Antibody Fv designs against ribosome-binding factor A from Rhodobacterales

Target sequence: MHDGHEISEVIRRVVAEQLDPARIVDVTVSDDVDHDDEPILRVEVIFEVEGDRLDPKKVMGLVRHLREPLQALHEKRFPMISFLTLDEFSGAAA

Starting Fv, numbered sequentially along each chain: VH: QVQLQESGPGLVKPSETLSLTCTVSGSSLSSQLWHWVRQPPGKGLEGLGVILGPYIPAYNSALMSRVTISKDNSKSQVSLKMSSLTAADTAVYYCARTHNGIGMDVWGQGTTVTVSS VL: DIQMTQSPSSLSASLGDRVTISCSASQGDDYGINWYQQKPDGTVKLLIYYGSPRGSGVPSRFSGSGSGTDYTLTISSLQPEDIATYYCQQSEDFELTFGGGTKLEIK

Backbone model:
């Protein structure tokens, strides 16, 4: 089994590759549970609104591009991905 | 609870422009996917397009010349405009949300639009 | 262009039956398929996302399986409230491509 750092780095890489040319500021990955208390990966993608565009088509396809890389790390948890603008993230953290 | 409610004129004449509004409560519009889907009488579901929180809509390629999707964060509203209406555009129109990559997990109740002279 | 072929187009079954509905995409690369239930009153609910996980509040009698281009929705023991039309969806190219629907009725 690979550690949480390796899982996070793989997710970060795939997100950046798939959402190009959107400007991704950060990707955070944490342990969580879904509505049935089944383990999931909580993935938060922080992006900049200005200058770069986040394409809805690429967002809709993102989970399937994570499938093989996560399987290669023996990670079975579903990656639940949410998106925050940088302003939303900074406001929430405050 | 996130709730979506479509509103608009019910009856519209051919060649005119349809304007529908989806009012969202219980969630901000930001950083989520907002869809418009329609269903002609006796037929299946047909996606019209989607907009991501701040910016770029994407449209069904067959309809993209006639469809515009936009949003107003301050009013918590997502809008659909469709030009050059014909009788074939008669349908129930739904708005829907995708959150966490899990498909359209919240749907509005739908609003019926009839295109007739 | 992705085409979704759903079969059967209609189905009658008895209460308690195991029901299977199929969905095939004209092309695919291990993409997940979503399943939706539309009640007769027009209400639409997400049942299954990305091939197999259940949506919120979805009874365990609903299950999804499959991979690549071929997916199935199974109802393990048909209940009266399962009268609905079921749609599969693949979001490849985001065209919001739905299958033609399977209308399920109780004998």
């Amino acid at each position: 089994m690979h550690d949480g750092h390796e899982i996070s780095e793989v997710i970060r890489r795939v997100v950046a590759e798939q959402l190009d040319p959107a400007r991704i500021v950060d990707v955070t990955v944490s342990d969580d549970v879904d509505h049935d208390d089944e383990p999931i990966l909580r993935v938060e993608v922080i992006f900049e609104v200005e200058g770069d565009r986040l394409d809805p088509k690429k967002v809709m396809g993102l989970v399937r591009h994570l499938r093989e890389p996560l399987q290669a790390l023996h990670e079975k948890r579903f990656p639940m991905i949410s998106f925050l603008t940088l302003d939303e993230f900074s406001g929430a953290a405050a | 609870q996130v709730q979506l409610q479509e509103s608009g004129p019910g009856l519209v004449k051919p060649s005119e422009t349809l304007s529908l509004t989806c009012t969202v409560s219980g969630s901000s519009l930001s950083s989520q996917l907002w869809h418009w889907v329609r269903q002609p009488p006796g037929k299946g579901l047909e996606g019209l397009g989607v907009i991501l929180g701040p910016y770029i809509p994407a449209y069904n390629s067959a309809l993209m010349s006639r469809v515009t999707i936009s949003k107003d964060n301050s009013k918590s509203q997502v809008s659909l405009k469709m030009s050059s209406l014909t009788a074939a555009d008669t349908a129930v129109y739904y708005c829907a949300r995708t959150h966490n990559g899990i498909g359209m997990d919240v749907w509005g109740q739908g609003t019926t639009v009839t295109v007739s002279s | 262009d992705i085409q979704m072929t759903q079969s059967p187009s209609s189905l009658s079954a008895s209460l308690g039956d195991r029901v299977t509905i199929s969905c095939s995409a004209s092309q695919g690369d291990d993409y997940g398929i979503n399943w939706y239930q539309q009640k007769p009153d027009g209400t639409v609910k997400l049942l299954i996302y990305y091939g197999s996980p259940r949506g919120s509040g979805v009874p365990s009698r609903f299950s999804g399986s499959g991979s690549g281009t071929d997916y199935t929705l199974t109802i393990s023991s048909l209940q009266p409230e399962d009268i609905a039309t079921y749609y599969c969806q693949q979001s490849e190219d985001f065209e919001l491509t739905f299958g033609g629907g399977t209308k399920l009725e109780i004998k």

All structures and binding outcomes here are predictions from modeled complexes, not measurements.

The first design combines heavy-chain p.Leu33Asp/p.Tyr55Phe. Leu33 in CDR-H1 rests against target Pro56, Val59 and Met60, and Tyr55 in CDR-H2 against target Val49. Predicted binding is greatly reduced. No reliable pose emerges. Burying a carboxylate against a nonpolar patch is a plausible cause, though the two mutations are not separated.

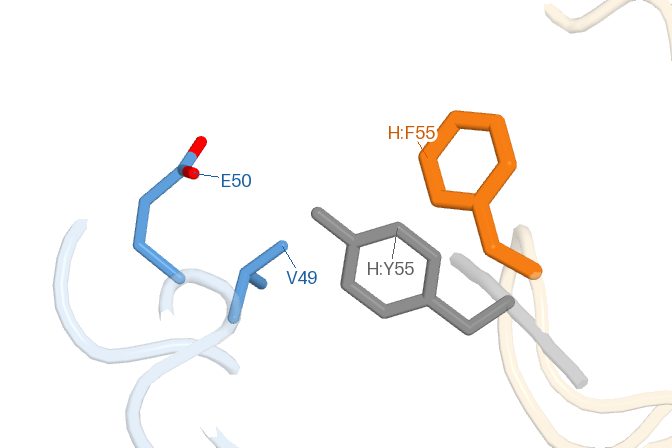
Heavy-chain p.Tyr55Phe, overlaid on the earlier pose near target Val49 and Glu50, with the old side chain gray, the new one orange and target residues blue. Dashes in these pictures mark polar contacts in a single prediction; the description keeps to bonds found in a majority of the models.

The next design pairs heavy-chain p.Ser31Lys with light-chain p.Phe94Tyr. Ser31 in CDR-H1 hydrogen-bonds to target Glu88 and the Phe83 backbone, while Phe94 in CDR-L3 contacts target Lys57 and Met60. Predicted binding is reduced. Lys31 lies against target Ser82 and Leu84 without either hydrogen bond, and Tyr94 gains a backbone hydrogen bond to Lys57 but leaves Met60. Either loss could be responsible.

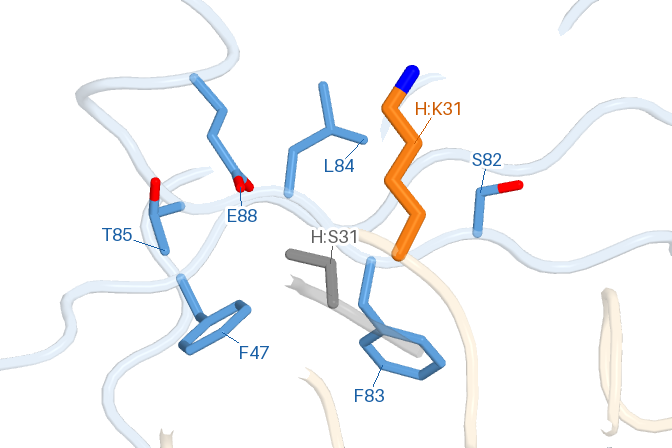
Heavy-chain p.Ser31Lys near target Ser82, Phe83, Leu84 and Glu88.

Light-chain p.Tyr49Asn changes a framework residue that leans on target Phe78. This design shows greatly reduced predicted binding. Asn49 finds no stable contact, the pose shifts, and light-chain Tyr50 loses target Val63 and Phe78. The aromatic ring probably anchors this region in a way a small amide cannot.

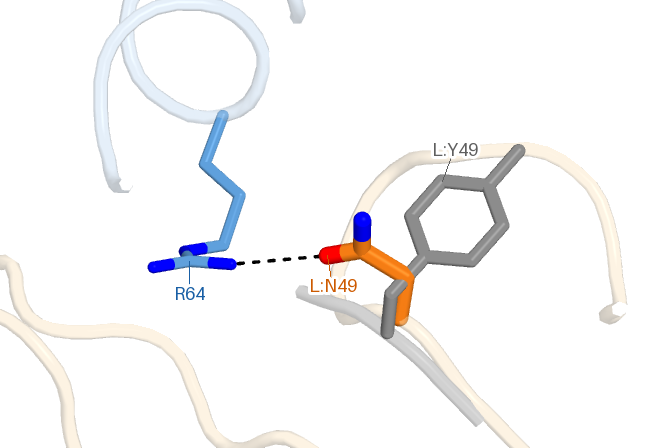
Light-chain p.Tyr49Asn near target Arg64, with the old binder overlaid on the new pose.

Light-chain p.Asp30Ser replaces a CDR-L1 residue lying against target Arg67. Predicted binding is essentially unchanged. Ser30 makes no consistent contact, and light-chain Tyr50 also loses Arg67, so the aspartate seems to contribute little despite its complementary charge.

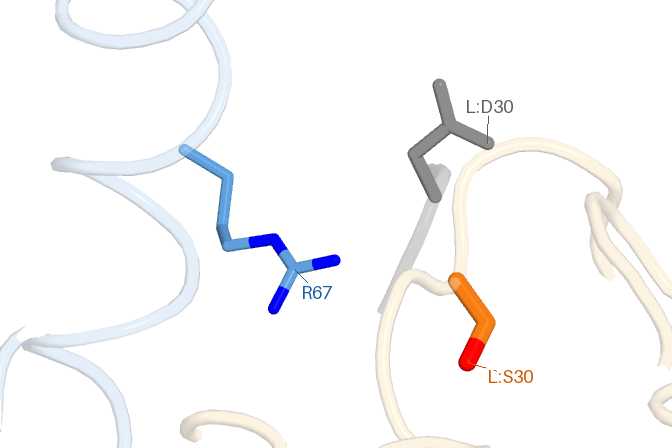
Light-chain p.Asp30Ser beside target Arg67.

Light-chain p.Asp93Glu lengthens a CDR-L3 side chain that only grazes target Lys57 and Arg64. Predicted binding stays about the same. Glu93 merely brushes target Met60, suggesting that neither acid engages the target enough to matter.

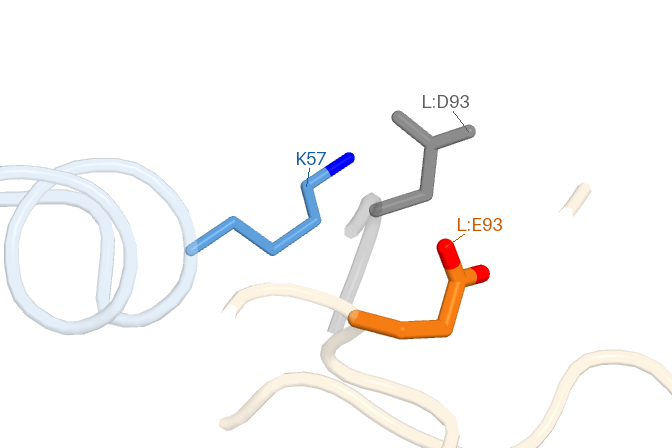
Light-chain p.Asp93Glu near target Lys57.

Heavy-chain p.Pro54Asp alters a CDR-H2 residue touching target Val49. The design leaves predicted binding effectively unchanged. Asp54 exchanges that contact for a backbone hydrogen bond with target Arg53, apparently an even trade.

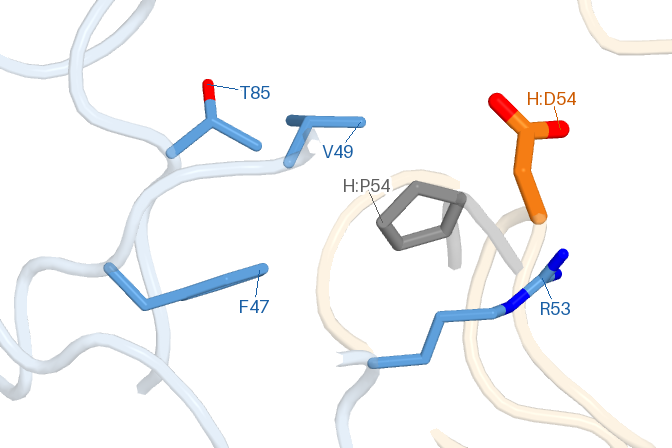
Heavy-chain p.Pro54Asp among target Phe47, Val49, Arg53 and Thr85.

Heavy-chain p.Leu33Phe enlarges the side chain facing target Pro56, Val59 and Met60. Predicted binding is reduced. Phe33 keeps Val59 and Met60 but loses Pro56, and the salt bridge from light-chain Glu92 to target Arg64 disappears. The ring may be too bulky for neighboring contacts to settle.

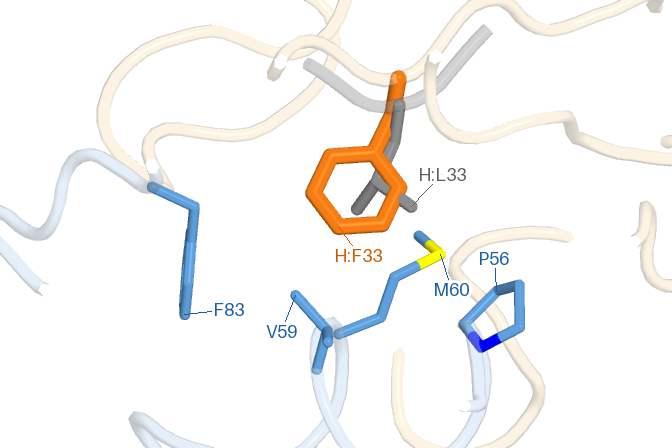
Heavy-chain p.Leu33Phe facing target Pro56, Val59, Met60 and Phe83.

Another design joins heavy-chain p.Ile102His with light-chain p.Pro53Ser. Ile102 in CDR-H3 lightly touches target Phe78 and Met80, and Pro53 in CDR-L2 has no lasting target contact. The result is greatly reduced predicted binding. The complex has no dependable pose, so contacts offer no explanation. A polar ring near hydrophobic residues or a loosened CDR-L2 could each contribute.

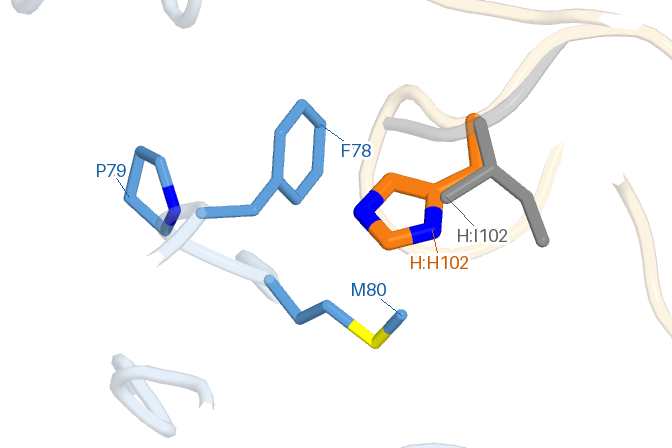
Heavy-chain p.Ile102His, overlaid on the earlier pose near target Phe78, Pro79 and Met80.

Light-chain p.Asp30Ser/p.Pro53Arg changes the aspartate beside target Arg67 and the proline that makes no regular contact. Predicted binding is improved, and this replaces the starting Fv as the best design so far. Ser30 again has no stable partner, while Arg53 lies against target Phe78. Since p.Asp30Ser alone is neutral, the arginine probably supplies the gain, perhaps through a cation–π interaction with the ring.

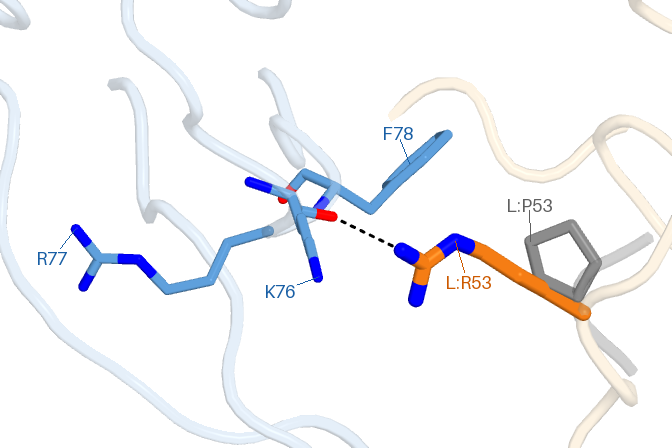
Light-chain p.Pro53Arg near target Lys76, Arg77 and Phe78.

On that background, heavy-chain p.Ala58Lys is combined with light-chain p.Arg53Ile. Ala58 in CDR-H2 touches target Lys57, and light-chain Arg53 touches target Phe78. Here predicted binding is greatly reduced. Ile53 still reaches Phe78, Lys58 contacts target Pro56 instead of Lys57, and heavy-chain Ile56 loses target Arg53. Repulsion between the two lysines or loss of the cation at Phe78 might explain this, but neither is isolated.

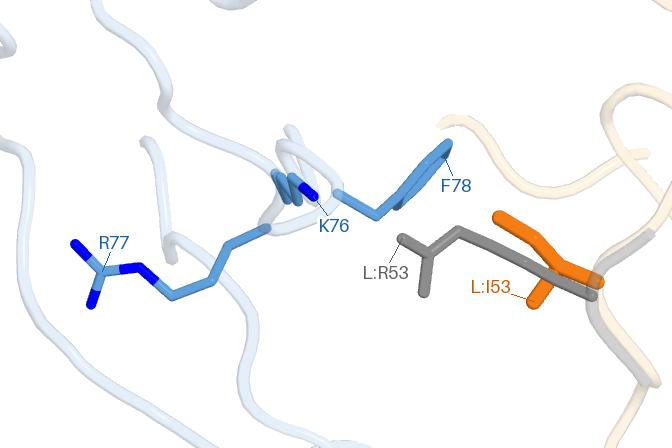
Light-chain p.Arg53Ile near target Lys76, Arg77 and Phe78.

Heavy-chain p.Gly101Leu adds a side chain in CDR-H3, where glycine scarcely reaches target Phe78 and Ile81. Predicted binding is improved, making this the best design so far, with both light-chain mutations retained. Leu101 nestles among target Val59, Val63, Ile81 and Phe83. It probably fills a hydrophobic pocket between helix and strand, outweighing the contacts lost from heavy-chain Leu33 to target Val59 and heavy-chain Ile102 to target Met80.

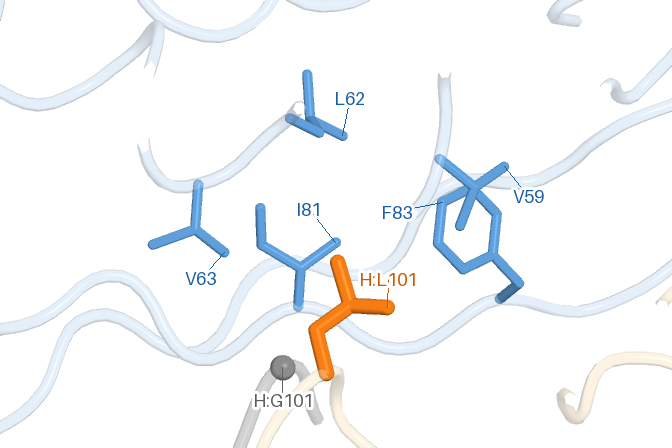
Heavy-chain p.Gly101Leu among target Val59, Leu62, Val63, Ile81 and Phe83.

The following design carries heavy-chain p.Leu101Gly and light-chain p.Tyr31Arg. Leu101 occupies that pocket, and Tyr31 in CDR-L1 now spreads over target Val63, Arg67, Phe78 and Pro79. Predicted binding is reduced against the best design so far. Gly101 leaves the pocket empty, while Arg31 hydrogen-bonds to target Gln71 but sits close to the like-charged Arg67. Undoing the leucine could account for the drop, so the arginine's own effect is uncertain.

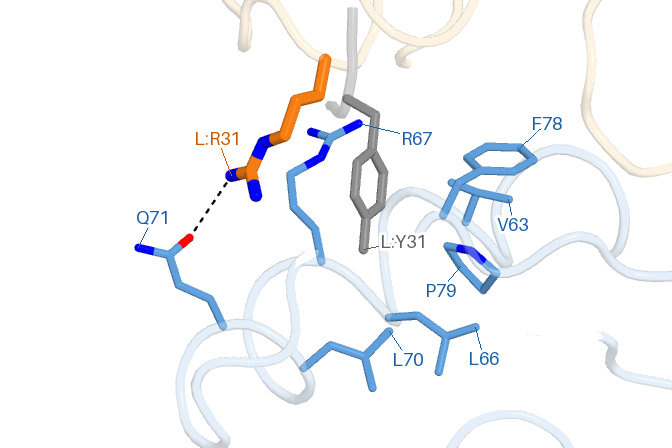
Light-chain p.Tyr31Arg near target Val63, Arg67, Gln71, Phe78 and Pro79.

Heavy-chain p.Ile56Ser shrinks a CDR-H2 residue that contacts target Arg53, Asp55 and Pro56. Predicted binding is about level with the best design so far, and the mutation is not kept. Ser56 forms hydrogen bonds with target Asp52, which seem to compensate for the lost packing.

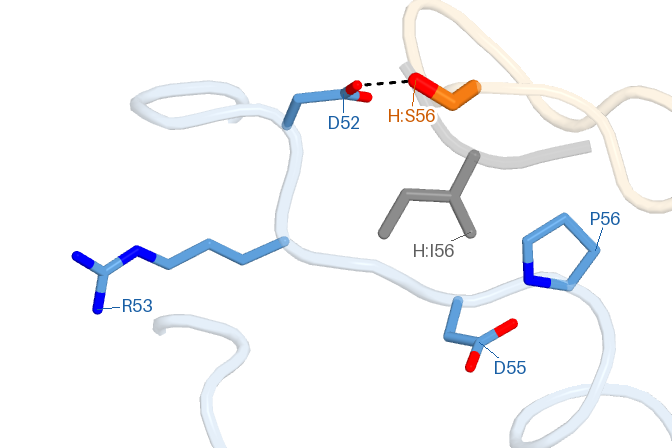
Heavy-chain p.Ile56Ser beside target Asp52, Arg53, Asp55 and Pro56.

Heavy-chain p.Leu33Phe is tried with Leu101 present, where Leu33 touches target Pro56 and Met60. The design has reduced predicted binding. Phe33 holds both contacts and adds target Val59, but heavy-chain Leu101 loses Val59 and heavy-chain Ile56 loses target Arg53 and Pro56. As before, the larger ring appears to cost its neighbors more than it gains.

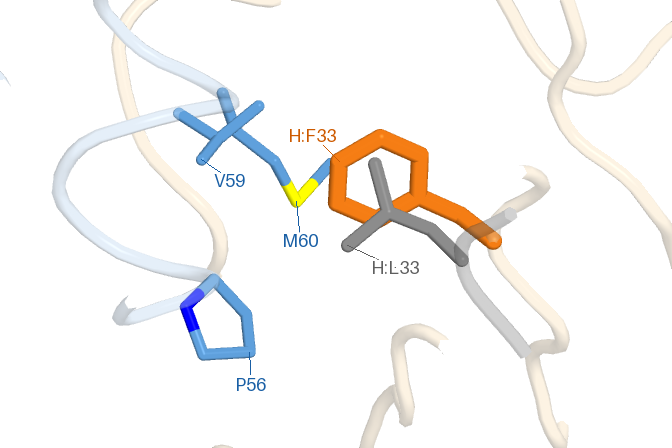
Heavy-chain p.Leu33Phe against target Pro56, Val59 and Met60.

Heavy-chain p.Ser30Lys/p.Asn100Leu changes a CDR-H1 serine hydrogen-bonded to target Glu88 and a CDR-H3 asparagine touching target Met80. Predicted binding is greatly reduced. Lys30 touches Glu88 without a hydrogen bond or salt bridge, Leu100 contacts target Met60 and Ile81, and heavy-chain Leu33 loses target Pro56 and Met60. The lost bond and a rearranged hydrophobic center are both possible causes.

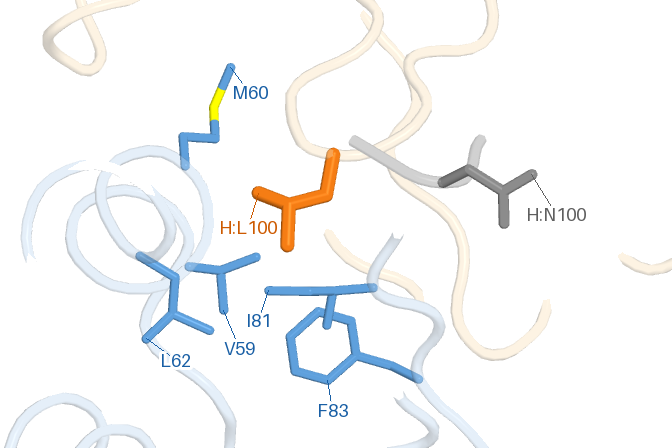
Heavy-chain p.Asn100Leu near target Val59, Met60, Ile81 and Phe83, with the old binder overlaid on the new pose.

The best design overall carries heavy-chain p.Gly101Leu and light-chain p.Asp30Ser/p.Pro53Arg. Its modeled interface is confident, and predicted binding is greatly improved over the starting Fv.

Final sequence: VH: QVQLQESGPGLVKPSETLSLTCTVSGSSLSSQLWHWVRQPPGKGLEGLGVILGPYIPAYNSALMSRVTISKDNSKSQVSLKMSSLTAADTAVYYCARTHNLIGMDVWGQGTTVTVSS VL: DIQMTQSPSSLSASLGDRVTISCSASQGDSYGINWYQQKPDGTVKLLIYYGSRRGSGVPSRFSGSGSGTDYTLTISSLQPEDIATYYCQQSEDFELTFGGGTKLEIK

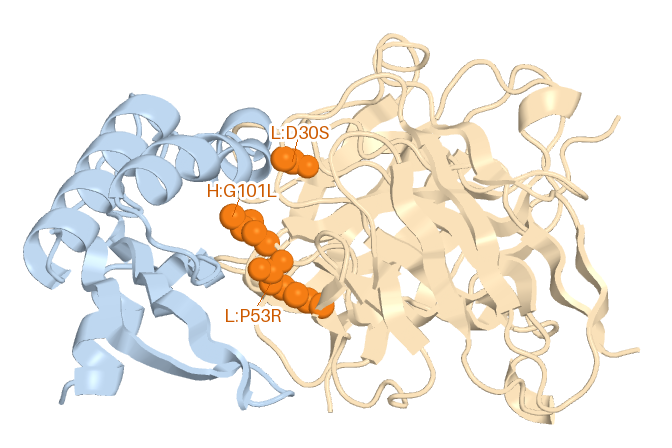
The whole final complex, with the target pale blue, the binder pale orange and side chains that differ from the start as orange spheres.

The predictions favor a binder that covers three hydrophobic sites on this target. The pocket of Val59, Val63, Ile81 and Phe83 takes leucine at heavy-chain 101. The Pro56 and Met60 patch prefers leucine to phenylalanine at heavy-chain 33. Phe78 is best served by tyrosine at light-chain 49 and arginine at light-chain 53, with light-chain Tyr31 and Tyr50 alongside. Around these sites, heavy-chain Ser30 and Ser31 hydrogen-bond to target Glu88 and light-chain Phe94 covers target Met60, although none is tested alone.

Light-chain 30 and 93 and heavy-chain 54 and 56 tolerate the polar replacements tried, without predicted gain. The clearest things to avoid are extra bulk at heavy-chain 33 and a small polar residue at light-chain 49. Paired mutations give weaker warnings against an acid at heavy-chain 33, polar residues at heavy-chain 102, lysine in place of the two serines, and positive charge facing target Lys57 or Arg67.